Designing a minibinder against an ArsR family regulator

A phenylalanine sits on a helix near the start of this bacterial ArsR family transcriptional regulator, its aromatic ring part of a mostly helical site that mixes greasy and charged side chains. Our binder is a 68-residue miniprotein with three helices.

The target sequence: MFDYHKTMETVELAKIFKALSNEQRLNLFKMLYQWNSEAEGEEYVCYDGVDRCFTKACCSLPLSRSTVSHHFKELQNAGLITVTRSGQCFCCKINQDAVQAIRDFLKAL

The starting binder: SEETEKLAKEALKIAKKILKEIENEESINDSDGELELLLVMALAAVAAAATGSEEAKELFKKAKKKLS

Backbone model:
């Protein structure tokens, strides 16, 4: 009997893997991951009233705004990112618990 | 089942591309992300589970070895 508190349910992992099985969405997730780790040293939370991750992604990827928005929603629905409101900003953060669950599951294989 | 095979093919394609990019930058130290190797492992696992592909299983093992 395995402890699922740290490894997540199989259904949740399947949603994550399905979300990552799209090249455009995977590349977006990689970019968000890198940007989020660069911002974590201090609460470099966006204060511009616009989600800086979304704006930055639109400027960095050869994708329409609606396509980038769709991919953000898919990543959020899979639990790979969280979006929170801080004042007039939307802050996008990597869900580190989800990443750790993926890491634990894959290393146990 | 047809949807599952399409997912597996896409996952394997992406995993192979990422690992090839990692290997092409082999002269770069370990500033490559643990994340990229984990993503290769995840995608290869999807492909192996869906189809039993030996190629996917080997890709998973290769990425896991690089991660350790």
């Amino acid at each position: 009997m395995f402890d699922y508190h740290k490894t997540m349910e199989t259904v949740e992992l399947a949603k994550i893997f399905k979300a990552l099985s799209n090249e455009q969405r995977l590349n977006l997730f990689k970019m968000l991951y890198q940007w989020n780790s660069e911002a974590e040293g201090e609460e470099y939370v966006c204060y511009d009233g616009v989600d800086r991750c979304f704006t930055k992604a639109c400027c960095s990827l050869p994708l329409s705004r609606s396509t980038v928005s769709h991919h953000f929603k898919e990543l959020q629905n899979a639990g790979l990112i969280t979006v929170t409101r801080s004042g007039q900003c939307f802050c996008c953060k990597i869900n580190q618990d989800a990443v750790q669950a993926i890491r634990d599951f894959l290393k146990a294989l | 089942s047809e949807e599952t095979e399409k997912l597996a093919k896409e996952a394997l394609k992406i995993a192979k591309k990422i690992l090839k990019e990692i290997e092409n930058e082999e002269s770069i130290n370990d500033s490559d992300g643990e994340l990229e190797l984990l993503l290769v492992m995840a995608l290869a696992a999807v492909a192996a589970a869906a189809t039993g592909s030996e190629e996917a299983k080997e890709l998973f093992k290769k990425a896991k070895k690089k991660l350790s």

All structures and binding effects here are computed, and however believable they look, none has been measured.

At the start, the binder's first helix runs along target K18, S21, N22, E23 and L26. Its second lies against a largely hydrophobic stretch that includes target F17, L20, F29, Y33 and L106, with salt bridges to K30 and R103. Its third touches target L109. Mutations are always in the binder, and each variant is compared with the reference, the leading design at that point.

1. What happens with E5R and A11G? Predicted affinity decreases. Position 5 makes no lasting target contact as either residue. Binder A11 grazes target S21, and glycine grazes both S21 and F17. Binder K17 loses its nonpolar contact with target E23, while L43 gains target L20, and K64 and L67 reach target K107. Glycine may destabilize the first helix, though the two mutations cannot be separated.

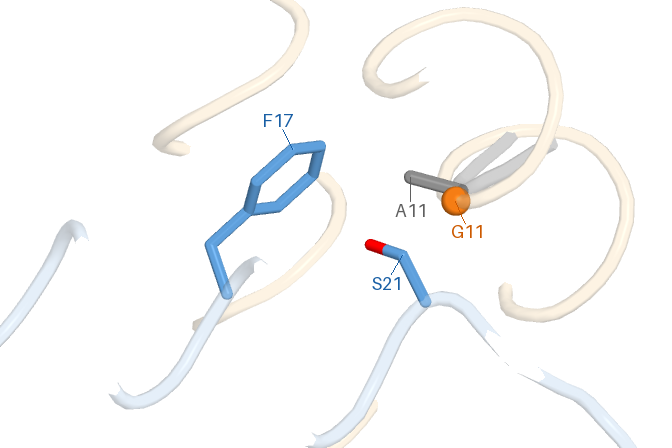
A11G beside target F17 and S21, with the old side chain in gray, the new one in orange and target residues in blue. Each close-up shows one of several predicted models, with close polar atoms joined by dashes; only those that persist from model to model count as bonds in the text.

2. How do I18L and A49M fare? This variant comes out ahead in the prediction. Binder I18 rests against target L26, whereas leucine only brushes L26 and K30. Position 49 has no steady partner before or after, and binder L35 loses target K30. These contacts don't explain the gain, although leucine's greater liking for helices might contribute. Both mutations enter the reference.

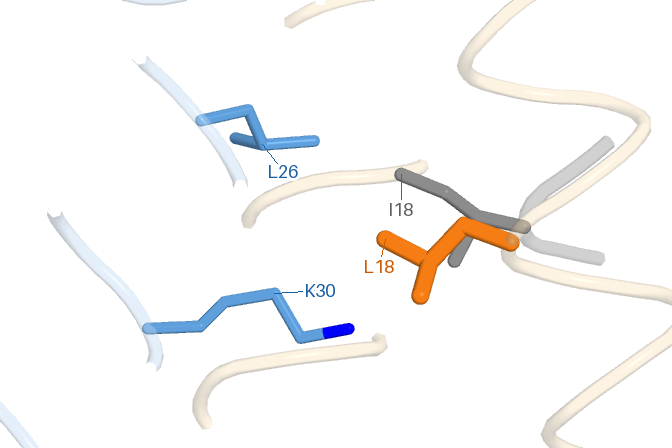
I18L with target L26 and K30.

3. What do E10K and E34I do? The pair underperforms in silico. Binder E10 lightly touches target S21 and E23, and lysine keeps only S21. Binder E34 forms a salt bridge with target R103, which uncharged isoleucine cannot replace. Binder L39 also loses target L20. The missing charge pair is a plausible cost, even with a new one appearing between binder E21 and target K30.

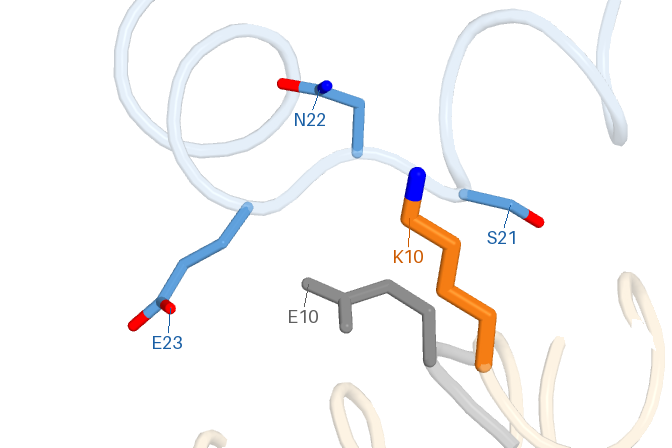
E10K near target S21, N22 and E23.

4. What about S31F with L35R? The variant is far less likely to bind, by the model, which cannot place it reliably on the target. In the reference, binder S31 has no steady contact, while L35 nestles against target F29 and Y33. Arginine would bring a positive charge to that aromatic patch, between target K30 and R103, making it the likelier culprit.

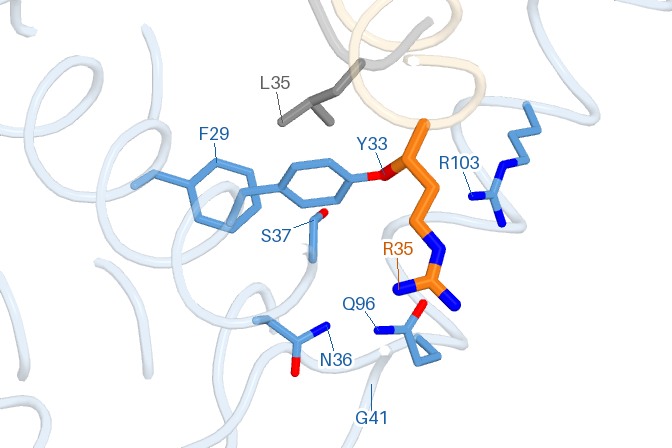
L35R with nearby target residues, including F29, Y33 and R103.

5. How does the binder respond to L43F and V46Q? It is predicted to bind more weakly. Binder L43 contacts target L20 and S21, and phenylalanine shifts to F17 and L20. Glutamine at 46 keeps valine's contact with target F17 but sets a polar amide against the ring. Binder E21 and L35 pick up target K30, while I14 loses N22 and E23 and L39 loses L20. The larger side chains may be nudging their neighbors out of position.

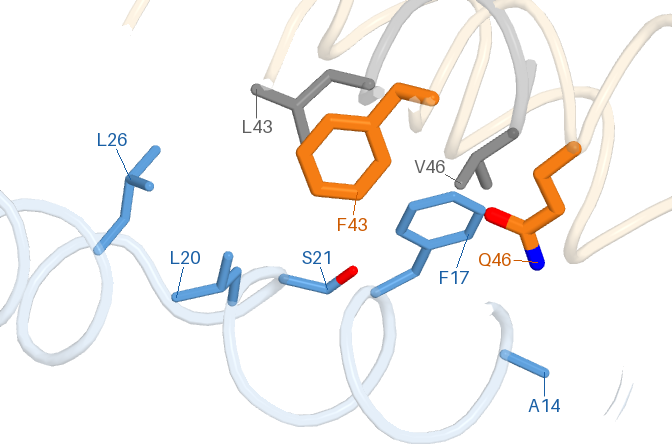
L43F and V46Q among target A14, F17, L20, S21 and L26.

6. Where do L35Y and L38F leave the design? Far behind in the prediction, with no trustworthy model of the complex. The original leucines meet target F29 and Y33 (from position 35) and R103 (from position 38). Aromatic rings can pair well with such residues, but they need room, and these two, one helical turn apart, may not have it.

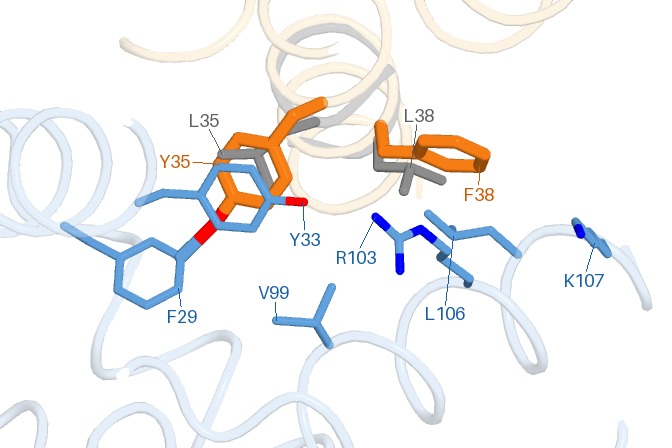
L35Y and L38F with target residues including F29, Y33, R103 and L106.

7. What is the effect of L35N and A42G? Predicted affinity falls sharply, and the binder's placement becomes uncertain. Asparagine is a short, polar substitute for the leucine against target F29 and Y33. Glycine removes the methyl group with which binder A42 touches target F17, and it also tends to loosen helices. Either could be responsible.

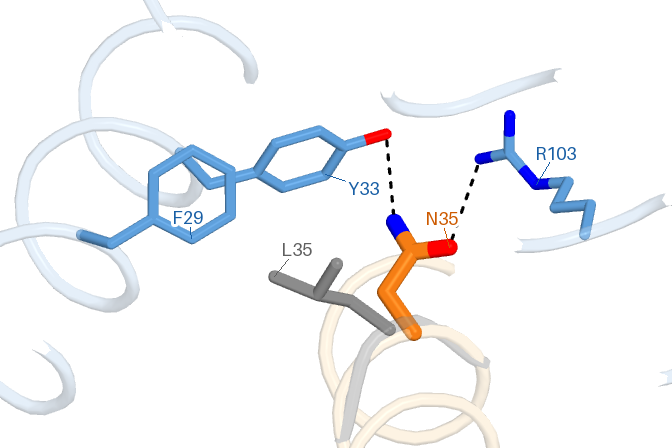
L35N beside target F29, Y33 and R103.

8. What does L43Y do alone? It underperforms badly in silico, leaving no dependable bound structure. Binder L43 fits against target L20 and S21, where tyrosine would have to accommodate both a ring and a hydroxyl. The variant with phenylalanine here suffered less, so burying the hydroxyl without a hydrogen-bond partner may add to the cost of extra bulk.

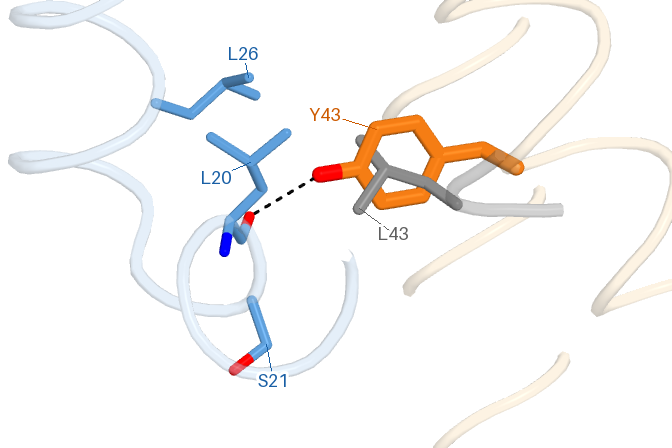
L43Y with target L20, S21 and L26.

9. How do L7Q and L39Y perform? The variant is predicted to bind much more weakly, and the model settles on no clear arrangement. In the reference, binder L7 lies against target S21, and L39 sits among target L20, L26 and the hydrocarbon stem of K30. That greasy nook may be too snug for tyrosine, though the polar glutamine could also contribute.

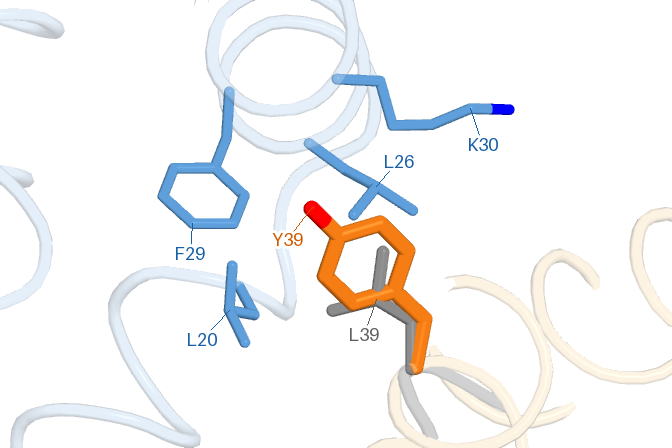
L39Y among target L20, L26, F29 and K30.

10. What follows from I14T and A50I? The design comes out well behind in the prediction. Binder I14 spans target S21, N22 and E23, while the smaller, more polar threonine contacts E23 and L26. Position 50 has no steady target contact either way. Binder L18 gains target L26 and E21 pairs with K30, but L39 loses both L20 and K30. Losing isoleucine's coverage may shift how the helices sit.

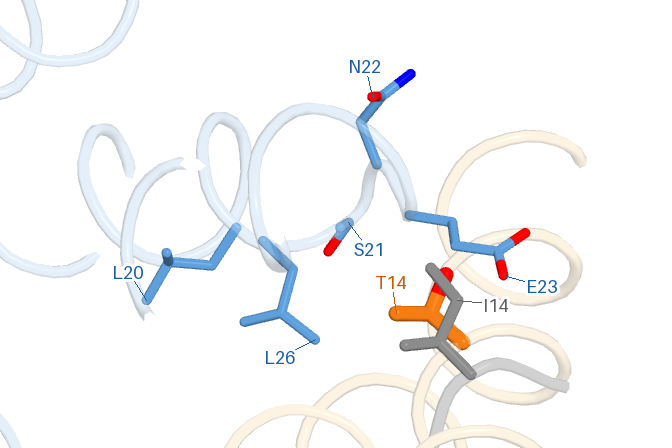
I14T with target L20, S21, N22, E23 and L26.

11. And I14T paired with V46I? By the model, binding is again much less likely, this time without a credible docking position. Isoleucine adds just one carbon to the valine that meets target F17, while threonine replaces the side chain covering target S21, N22 and E23. Two large setbacks sharing I14T cast suspicion on it, although it is never tested alone.

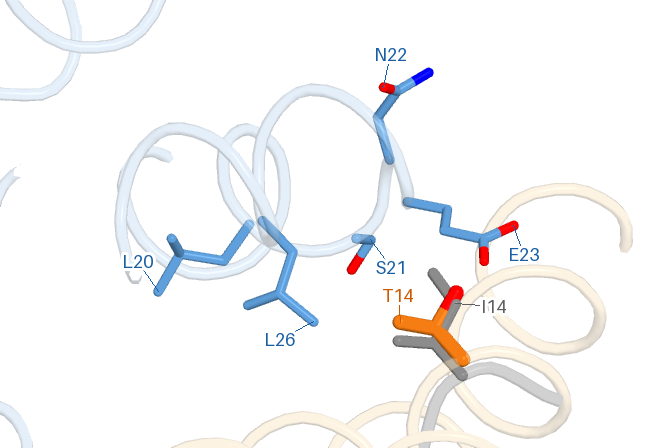
I14T alongside the target stretch from L20 to E23, and L26.

12. What comes of E34M and L39F? Predicted affinity drops steeply. Phenylalanine keeps binder L39's contacts with target L20, L26 and K30 and adds F29, while binder L38 gains target I102. Methionine, however, gives up E34's salt bridge to target R103 and finds no replacement. The lost charge pair, crowding at 39, or both may outweigh the added contact.

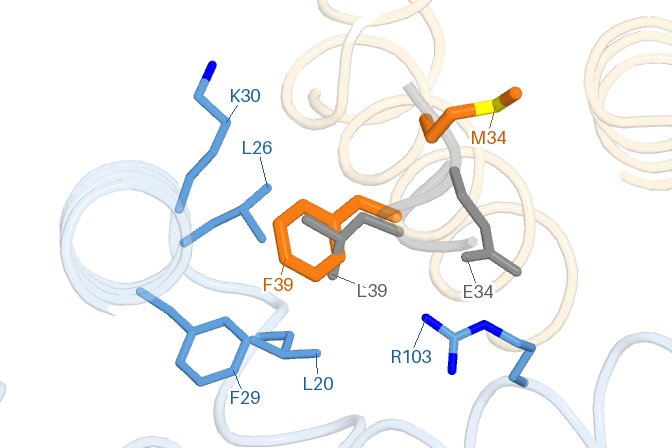
L39F and E34M with target L20, L26, F29, K30 and R103.

13. What does the single mutation D32M do? It outperforms the reference in silico. Binder D32 has no steady target partner, whereas methionine lies across target K30, Y33 and Q34. Its long, flexible, nonpolar side chain probably suits the tyrosine ring and the carbon stems of the other two, extending the interface beside binder L35. D32M joins the reference.

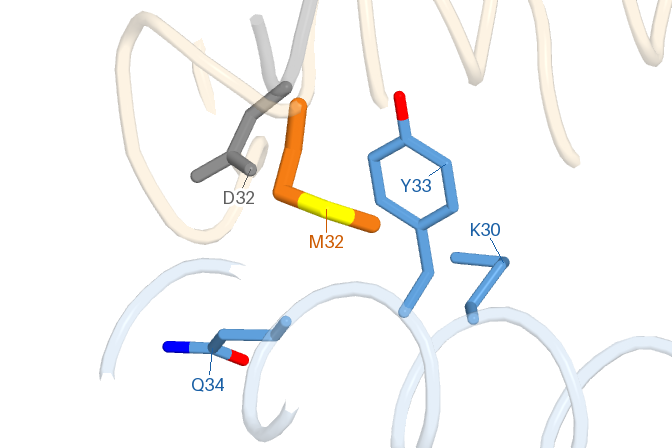
D32M with target K30, Y33 and Q34.

14. How about E21Q with L39Y? This variant is predicted to bind far more weakly and yields no convincing complex. Binder E21 only skims target K30, and glutamine removes its charge. Tyrosine again replaces the leucine among target L20, L26 and K30. Every variant with a ring at 39 has fallen far behind, which suggests limited space, though each carries a second mutation.

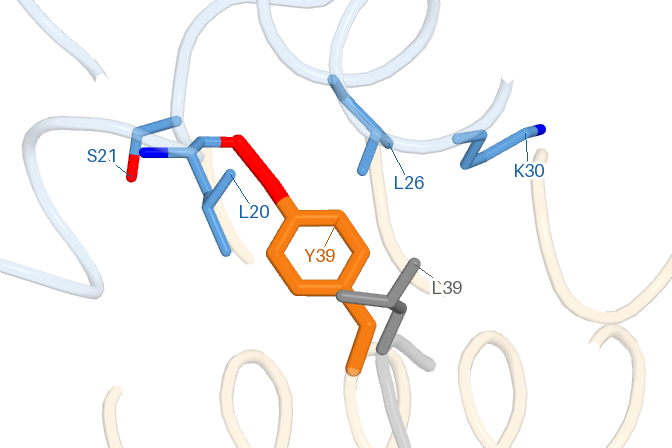
L39Y beside target L20, S21, L26 and K30.

15. What happens with L7T and A42F? Predicted affinity increases. Binder A42 touches only target F17, but phenylalanine reaches L13, I16, F17, I102 and F105, apparently filling a hydrophobic pocket. Position 7 moves from target S21 to F17. Binder A11 and L43 also gain F17, and E21 pairs with K30, while L39 loses L20 and K30 and L43 loses S21. Filling the pocket is the likeliest explanation, though L7T may share the credit. Both are carried forward.

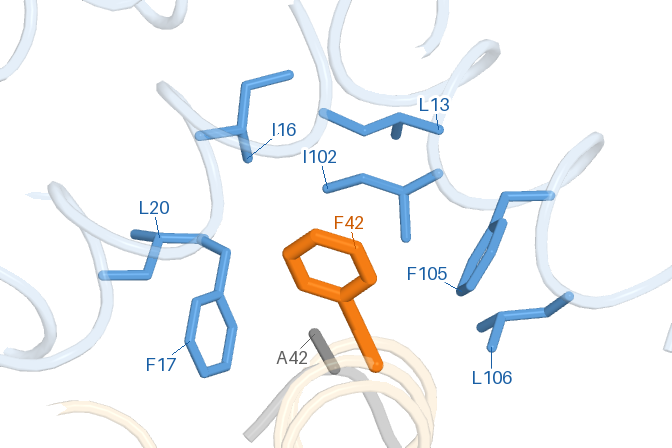
A42F among target L13, I16, F17, L20, I102, F105 and L106.

16. What difference does A8Q make? Predicted affinity is essentially unchanged. Binder A8 just reaches target F17, and the longer glutamine makes fuller contact. That ring already has several binder neighbors, so another, polar one may add little. The reference keeps alanine.

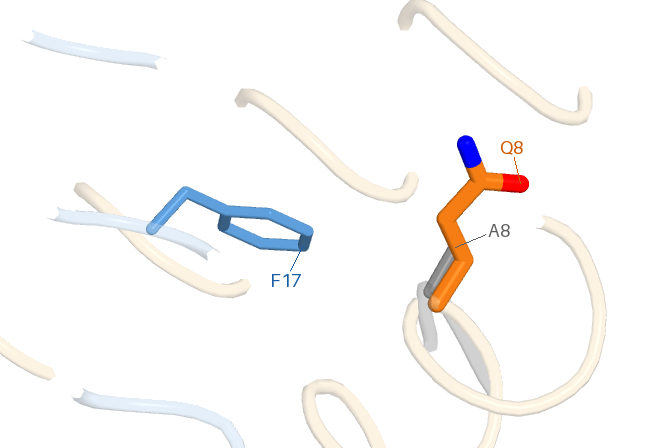
A8Q next to target F17.

17. How do E36F and F42I compare with the reference? They come out far behind in the prediction. Phenylalanine at 36 still touches target K30 but cannot form glutamate's salt bridge. Isoleucine at 42 keeps target F17 and I102 and adds L106, but loses L13, I16 and F105. Binder T7 and A11 also lose F17, although M49 gains it. An emptier pocket and a broken charge pair probably both matter.

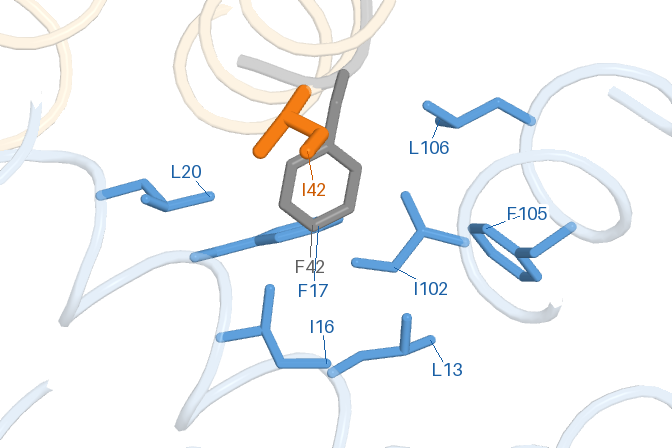
F42I with target residues including L13, I16, F17, I102 and F105.

18. What do F42V and V46W bring? The variant is less likely to bind, by the model. Of the target residues around binder F42, valine retains only F17. Tryptophan at 46 contacts target F17 and K18, where the original valine meets F17 and F105. Binder T7 and A11 again lose F17, while F60 gains L106. A large ring one turn along the helix does not seem to make up for the one removed from the pocket.

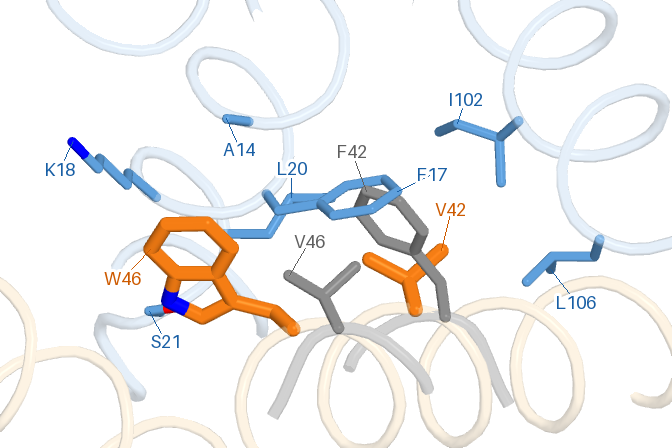
F42V and V46W with target residues including F17, K18, I102 and L106.

The best design overall is variant 15, which carries L7T, I18L, D32M, A42F and A49M. It is predicted to bind far more tightly than the starting binder, and its interface is modelled with confidence.

The final sequence: SEETEKTAKEALKIAKKLLKEIENEESINDSMGELELLLVMFLAAVAAMATGSEEAKELFKKAKKKLS

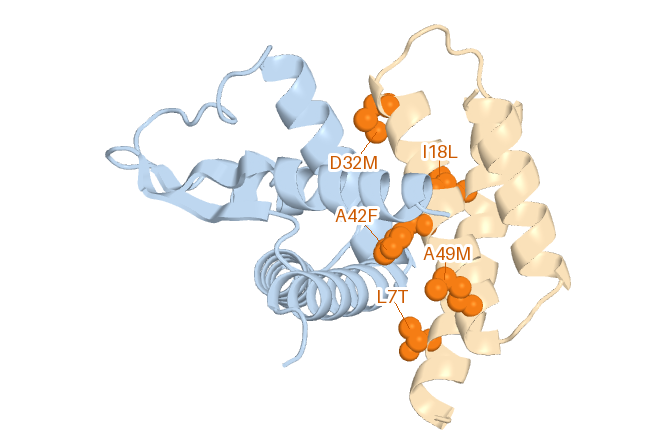
The final complex, with the target in pale blue, the binder in pale orange and the side chains that differ from the start as orange spheres.

For this target, the predictions favor a hydrophobic second helix with side chains sized to each spot. Binder position 42 does best with phenylalanine, reaching into the pocket of target L13, I16, F17, I102 and F105. Binder T7, A11, L43 and V46 gather around target F17, and M49 now touches F105. Leucine is favored at 35 against target F29 and Y33, at 38 against I102, R103 and L106, at 39 against L26, and at 43 against F17 and L20. Methionine at 32 extends the contact over target K30, Y33 and Q34, and isoleucine at 14 covers target S21, N22 and E23.

The predictions also favor keeping the binder's charged residues: E21 and E36 pair with target K30, and K17 with target E23. Both variants that remove binder E34 fall behind, although its salt bridge to target R103 is absent from the final model. The changes to avoid are rings at 39 or 43, polar or charged residues at 35, threonine at 14, a smaller side chain at 42, and glycine in the contacting helices. Of these, only tyrosine at 43 is tested alone, so the rest remain inferences from paired mutations.